The starting design was a minibinder of 80 residues with four helices, and it had no well-defined place on its target, a bacterial DUF4375 domain-containing protein. All structures and outcomes described here were computed as estimates of interface quality, and none was tested by experiment.

Target sequence: MSKSKEELYEYFSYMQQEDNKSLLGGMAWDDIAWNIKYAEDNGISRTQLGFDFPKLLGHLIIDDETYEKKKKEYAESIETYNHNADLLRANKWKYKLVDDSEESRRHLADTYIQYAENCKELLKDLDVYHKEYLDYIKSNKQ

Starting binder sequence: EELTEEEFEEGLEEILEFLEEEGFDDEDIGRIKHFFRKAFEEAETRDEFFEKVFRYLEVGGRFTPETGTAIVLFEHALRQ

Co-folded model of the target and the binder:
């Protein structure tokens, strides 16, 4: 059975109150993420949820200032992670490693590359949700 | 391979000190600490733990260059 908009909003209201009291854990945030996706599939945007539940979901609002800030942060992360991976593969890593084997350096470099790729995916999402915000604001102008 | 409580607590302490030096406030530190603890409680393996931590930071809006770096350094320390 599908959830009504009222049921979804009761859920997010409850979770916002619980987050204020006890800092929700990862399993709760997995459930929140599922309900955000469910809301989107039923016509309730992430931007709308962010405005309606700002303490819990305000980070979903990608306004112009947030967009430019996060775009810069993710781009810097990609550069830093790829650079660190290059240093590790070239055996030019500046910090002491407890395990300085080639295997350990390769694993750390691969982890940095994975995180750089994760940031690239976050950049793609950022563009999508910034446009969503702009569309939402246009639709709600007087 | 499972992550022991001793390994987790040592890594967590170092990460939180690093994040404090990077200027994270008490509220952010508390949320990040909580995400790490829940990931530790829920994960069966080290790989699962780090996957959960990344997801929790992302969904909770706290994945940044600094928190990502902290995770990577934590993972590297555990291979020791």
């Amino acid at each position: 059975m599908s959830k009504s908009k009222e049921e979804l909003y009761e859920y997010f209201s409850y979770m916002q109150q619980e987050d204020n009291k006890s800092l929700l854990g990862g399993m709760a945030w997995d459930d929140i993420a599922w309900n955000i996706k469910y809301a989107e599939d039923n016509g309730i945007s992430r931007t709308q949820l962010g405005f309606d539940f700002p303490k819990l979901l305000g980070h979903l609002i990608i306004d112009d200032e947030t967009y430019e800030k996060k775009k810069k942060e993710y781009a810097e992360s990609i550069e830093t992670y790829n650079h660190n991976a290059d240093l590790l593969r070239a055996n030019k890593w500046k910090y002491k490693l407890v395990d300085d084997s080639e295997e350990s350096r390769r694993h750390l470099a691969d982890t940095y590359i994975q995180y750089a790729e994760n940031c690239k995916e976050l950049l793609k999402d950022l563009d999508v949700y910034h446009k969503e915000y702009l569309d939402y604001i246009k639709s709600n102008k007087q | 391979e499972e992550l022991t409580e001793e390994e987790f607590e040592e890594g967590l302490e170092e990460i939180l000190e690093f994040l404090e030096e990077e200027g994270f406030d008490d509220e952010d530190i508390g949320r990040i600490k909580h995400f790490f603890r829940k990931a530790f409680e829920e994960a069966e393996t080290r790989d699962e733990f780090f996957e959960k931590v990344f997801r929790y930071l992302e969904v909770g809006g706290r994945f940044t260059p600094e928190t990502g770096t902290a995770i990577v350094l934590f993972e590297h320390a555990l291979r020791q």

The first mutant, F54H/Y56L/P65T, was predicted to be deleterious. It exchanged two aromatic residues in the binder's third helix for a more polar ring and an aliphatic side chain, and removed a proline from the start of the fourth. Neither parent nor mutant docked reliably, so the loss could not be traced to any contact.

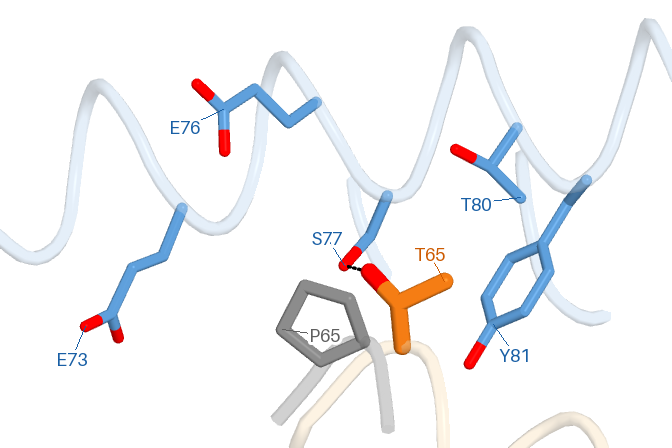
P65T near target residues E73, E76, S77, T80 and Y81, with the old side chain in gray, the new one in orange and the target's residues in blue. Each close-up shows one of several predicted models, with close polar atoms joined by dashes; the text counts only contacts that most of the models share.

Y56H/E58D was predicted to be neutral. Both substitutions were conservative changes in the third helix, one keeping a ring and the other a negative charge. The binder still lacked a settled position, and the starting design was retained.

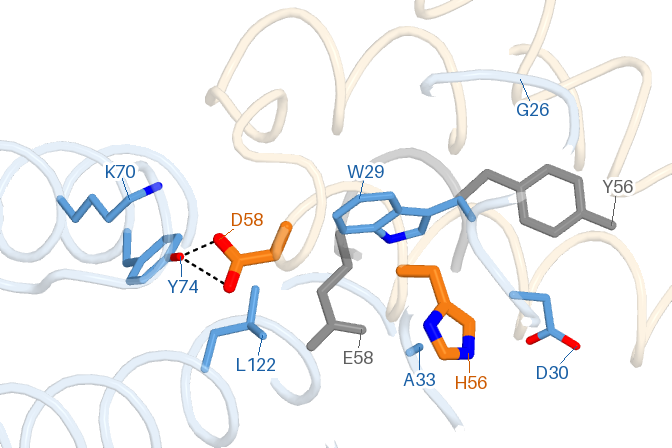
Y56H and E58D with target residues G26, W29, D30, A33, K70, Y74 and L122.

F35N/G68A/L73A gave a predicted loss. It stripped large hydrophobic side chains from the second and fourth helices while adding a methyl group at position 68. Less nonpolar surface may have been a handicap, but with no dependable model of the complex, no single substitution could be blamed.

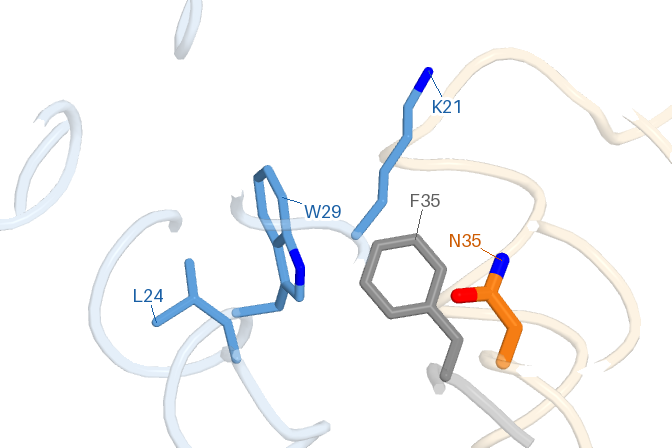
F35N with target residues K21, L24 and W29.

Y56R left the predicted outcome essentially unchanged. A long, positively charged side chain in place of the third-helix tyrosine did not give the binder a defined site, and the substitution was dropped.

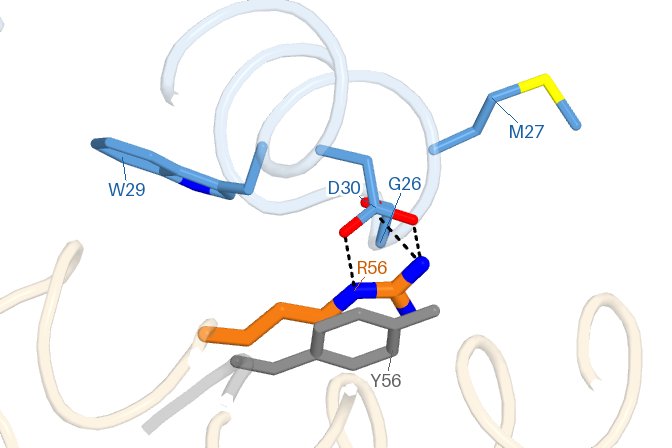
Y56R with target residues G26, M27, W29 and D30.

K38L was predicted to stabilize the complex. The binder now took up a definite position, with the new leucine in its second helix lying against target G25 and G26. Glycines leave the backbone exposed, and a nonpolar side chain can cover such a surface without the cost of burying a charge, which plausibly explains the advantage over lysine. This mutant became the best design so far.

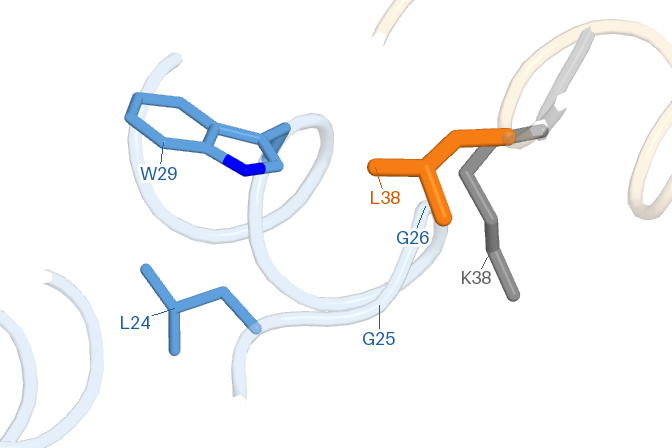
K38L with target residues L24, G25, G26 and W29.

On that background, V59M/I71F was predicted to be strongly deleterious. Binder V59, in the third helix, had rested against target W29 and A33 and made a backbone hydrogen bond with target H59. Binder I71, in the fourth, had leaned on target Y115. With both branched side chains replaced by larger ones, the binder no longer docked convincingly. Crowding was a possible cause, although the two substitutions were not separated.

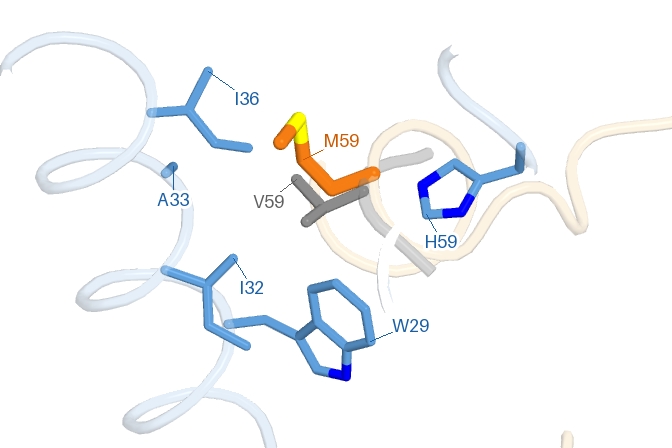
V59M with target residues W29, I32, A33, I36 and H59.

R31L was predicted to destabilize the complex. The arginine, in the binder's second helix, had formed a salt bridge with target D19. Leucine could not supply that pairing, and the binding position became uncertain. The nonpolar side chain that had helped at position 38 evidently did not suit a site facing a carboxylate.

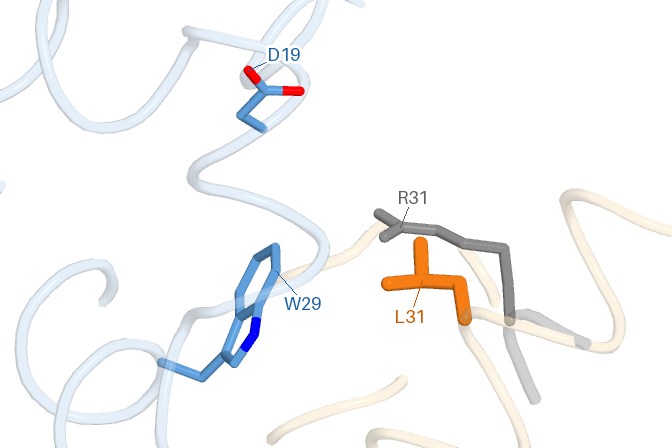
R31L with target residues D19 and W29.

A large predicted loss followed from G60L/G68K. Binder G60, in the third helix, had only grazed target W29 and H59, while G68, in the fourth, had been in faint contact with target Y81 and Y115. The mutant had no reliable placement. Glycine lets a helix approach its partner closely, so one or both of the long replacements may have held the surfaces apart.

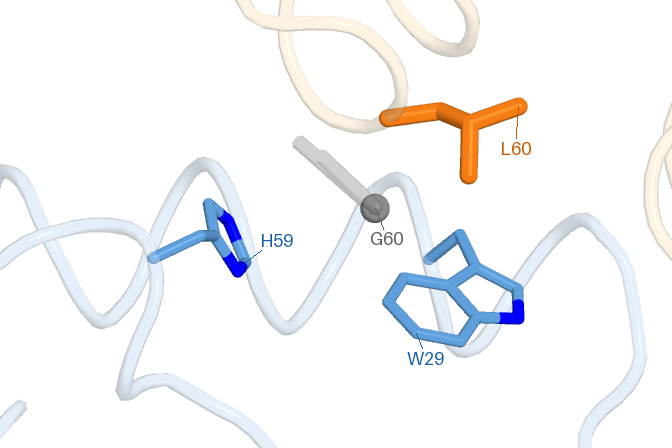
G60L with target residues W29 and H59, the mutant being laid onto the earlier design's pose.

E42A/F54M/F63V was predicted to be deleterious. In the binder's second helix, position 42 went from resting on target G26 to brushing M27 and D30, and in the third, position 54 moved from target N118 to Y115. The loop residue F63 had lain against target Y115 and L122, whereas valine met Y74 and L122.

The rest of the interface shifted too. Binder T64 gained a backbone hydrogen bond with target Y81, binder P65 moved from target E73 to E76, and binder V59 left target A33. Even relief of a close approach between like charges, binder E58 and target D125, did not compensate. Removing two aromatic rings may have weakened the packing, but the individual effects were unresolved.

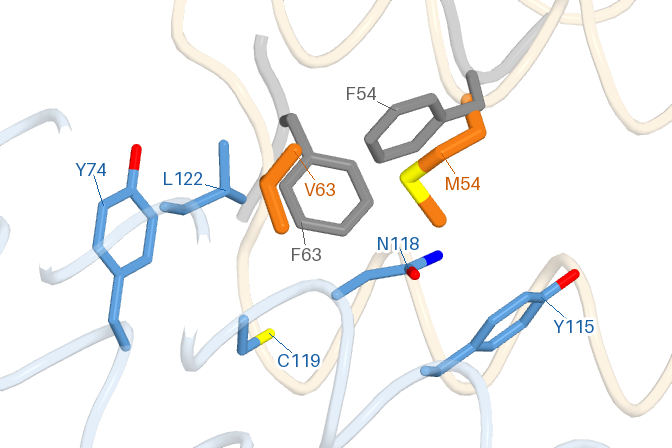
F63V and F54M with target residues Y74, Y115, N118, C119 and L122.

R31W also produced a predicted loss. As with leucine, the salt bridge to target D19 disappeared and the binder lost its defined position. Two nonpolar side chains of very different size had given the same result, suggesting that arginine's charge mattered more than its bulk at this stage.

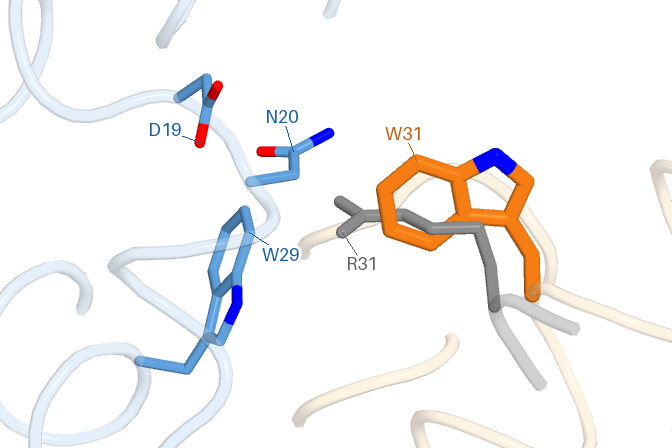
R31W with target residues D19, N20 and W29.

H34F/G68A/H76D was predicted to be strongly beneficial. In the binder's fourth helix, H76 had simply rested against target L108. Aspartate kept that contact, extended it to L97 and V98, and formed hydrogen bonds with the backbone of target V98 and D99. A carboxylate is well suited to the amide groups that a loop leaves exposed. In the same helix, A68 made firm contact with target Y81 and Y115, which glycine had hardly reached. In the second helix, F34 gave up the histidine's hydrogen bond to the backbone of target L24 and settled against G25.

Binder F18, F54 and F63 gained contacts with target Y95, Y115 and Y81, respectively. Binder E42 left target G26, binder Y56 left target W29, and binder E58 no longer lay close to target D125. No substitution could be credited alone, and G68A had earlier been part of a mutant with a predicted loss. All three were carried forward in the best design so far.

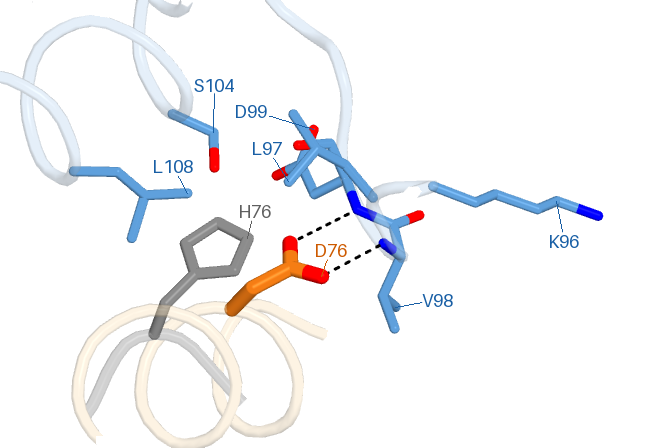
H76D with target residues K96, L97, V98, D99, S104 and L108.

I71M was predicted to be neutral and was not kept. Methionine lay against target Y115 as isoleucine had, although binder F54 lost touch with that tyrosine. This fourth-helix position apparently tolerated a flexible nonpolar side chain of similar size.

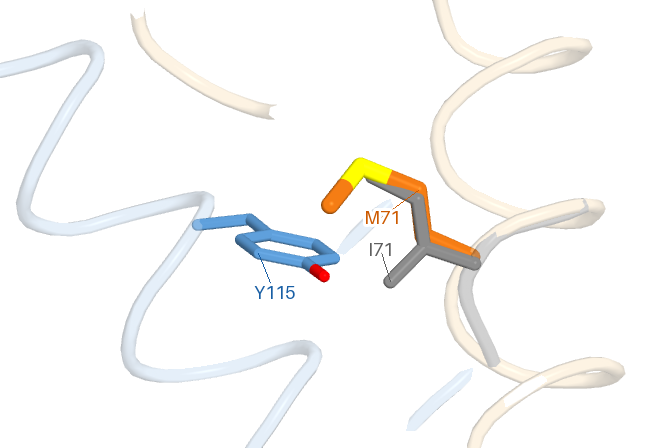
I71M beside target residue Y115.

D76E was predicted to destabilize the complex. Glutamate retained the contacts with target L97, V98 and L108 and the hydrogen bonds to the backbone of V98 and D99, so the contacts did not explain the result. The extra methylene may have strained the geometry or made the side chain more costly to immobilize.

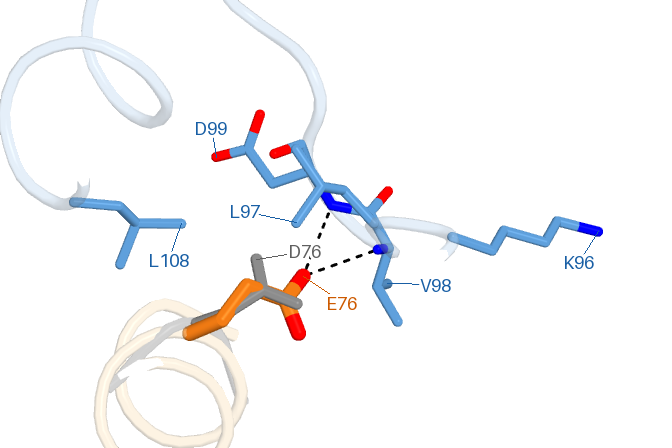
D76E with target residues K96, L97, V98, D99 and L108.

E42Q/Y56F brought a predicted gain. Binder E42, in the second helix, had by now been resting on target M27, and Y56, in the third, on target G26. Both replacements made only glancing contact with target D30, and binder F54 lost its contact with target Y115, so added packing did not account for the gain. Removing a negative charge near D30 may have reduced repulsion, though this was not separated from the loss of the tyrosine hydroxyl. The pair was adopted into the best design so far.

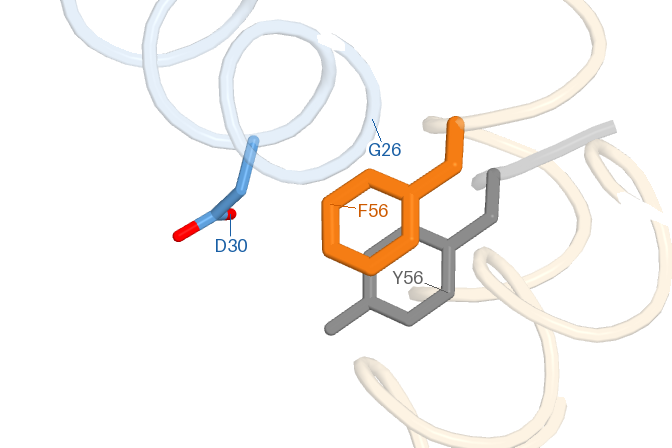
Y56F with target residues G26 and D30.

E41R/D47E/F50L was predicted to be deleterious. None of these positions, in the binder's second and third helices, touched the target consistently before or after. Elsewhere, binder F35 lost target W29 and binder P65 lost target S77, while binder L38 and F54 gained target G26 and Y115, respectively. The effect was presumably indirect, perhaps a change in how the binder's helices fitted together.

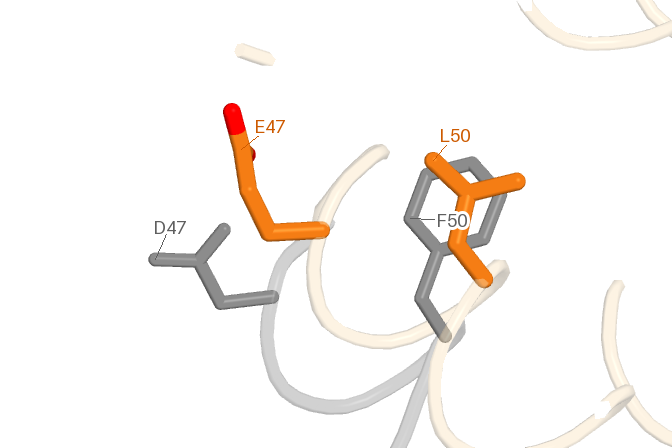
F50L and D47E, with no target residue close enough to be drawn.

For E58M/L73I, the prediction was a loss. Methionine in the binder's third helix preserved the contact with target L122 but could not maintain glutamate's hydrogen bond to target Y74. In the fourth helix, leucine had spanned target W93 and Y95, whereas isoleucine, which branches closer to the backbone, reached only W93. Binder F35 also lost contact with target W29. Either substitution could have contributed.

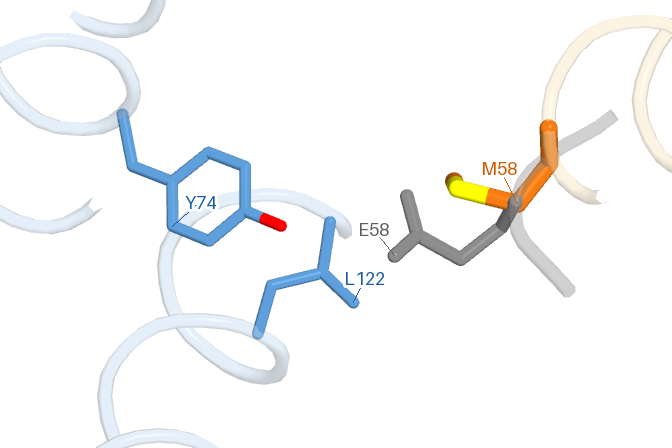
E58M with target residues Y74 and L122.

E14R/E41R was predicted to be neutral. Neither glutamate had been in regular contact with the target. R14, in the binder's first helix, just brushed target K96, and R41, in the second, remained outside the interface. The charge reversals were not retained, but their tolerance hinted that D47E or F50L lay behind the earlier loss involving E41R.

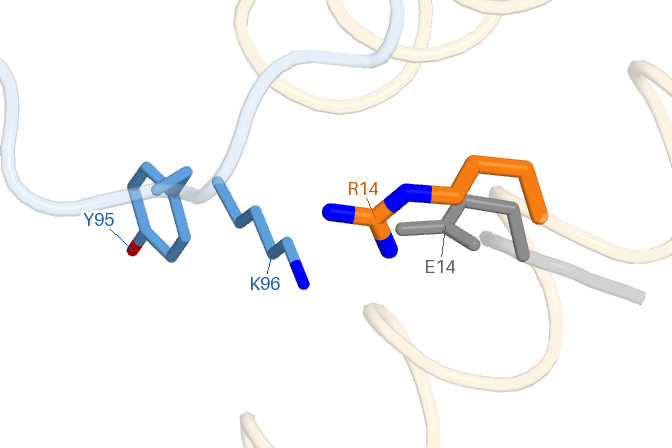
E14R with target residues Y95 and K96.

E58M alone was predicted to destabilize the complex. Again the contact with target L122 survived and the hydrogen bond to target Y74 did not. Binder R55 gained a salt bridge with target D30, and binder F54 and F56 picked up target Y115 and G26, respectively, but binder F35 lost target W29 and binder R79 no longer lay against target H107. The substitution was thus sufficient for a loss without L73I, probably because the bond to Y74 helped hold the binder in register.

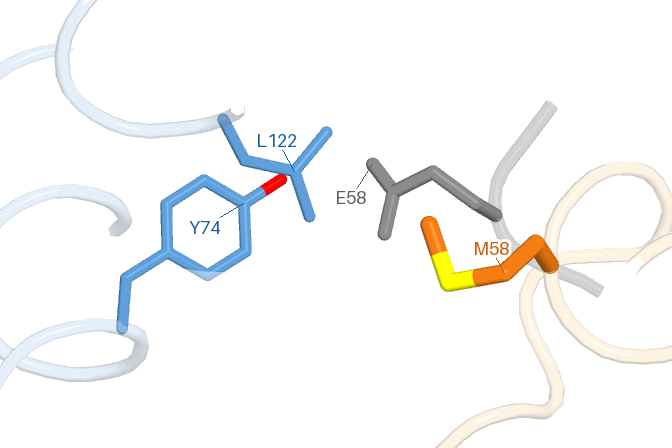
E58M as a single substitution, with target residues Y74 and L122.

The best design overall was H34F/K38L/E42Q/Y56F/G68A/H76D. It was predicted to be a large gain over the start and had a well-defined modelled interface.

Final binder sequence: EELTEEEFEEGLEEILEFLEEEGFDDEDIGRIKFFFRLAFEQAETRDEFFEKVFRFLEVGGRFTPETATAIVLFEDALRQ

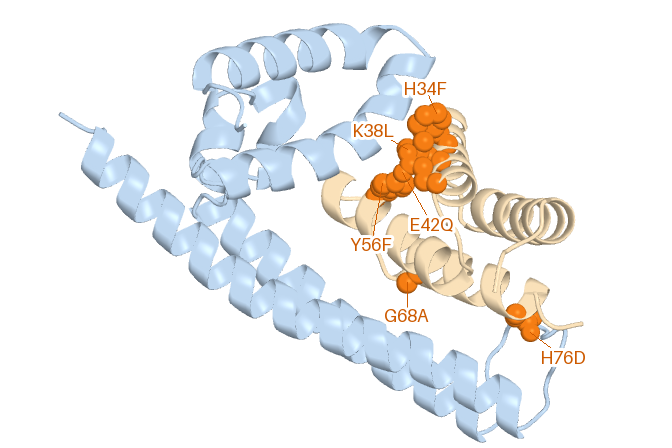
The final complex, with the target in pale blue, the binder in pale orange and the side chains that differ from the start as orange spheres.

The predictions favored a binder whose fourth helix and preceding loop covered the target's aromatic surface with closely fitting, largely nonpolar side chains. Binder F63 and the small A68 lay against target Y81 and Y115, and binder P65 against target S77, T80 and Y81. Binder T69, V72 and L73 gathered around target W93, with contacts extending to Y95, L108 and Y112, and binder F18 also met Y95. A second nonpolar patch placed binder F34, F35, L38 and V59 along the target stretch from L23 to I32. Here leucine was preferred to lysine at position 38.

Around this packing, the predictions favored precisely placed polar groups. The clearest were a short carboxylate at binder position 76, facing the backbone of target V98 and D99, and a glutamate at 58, bonded to target Y74. The final model also had hydrogen bonds from binder T64 and T69 to target Y81 and Y112, respectively, from binder E75 to target H107 and T111, and from binder R79 to target S104 and H107, though these positions were never varied. Arginine was favored at 31, even if its early salt bridge was not among the final contacts.

The predictions argued against lengthening D76 and against nonpolar replacements for E58 or R31. On the weaker evidence of combined substitutions, they also discouraged bulkier side chains at binder positions 59, 60 and 68, and the removal of aromatic rings at 54 and 63.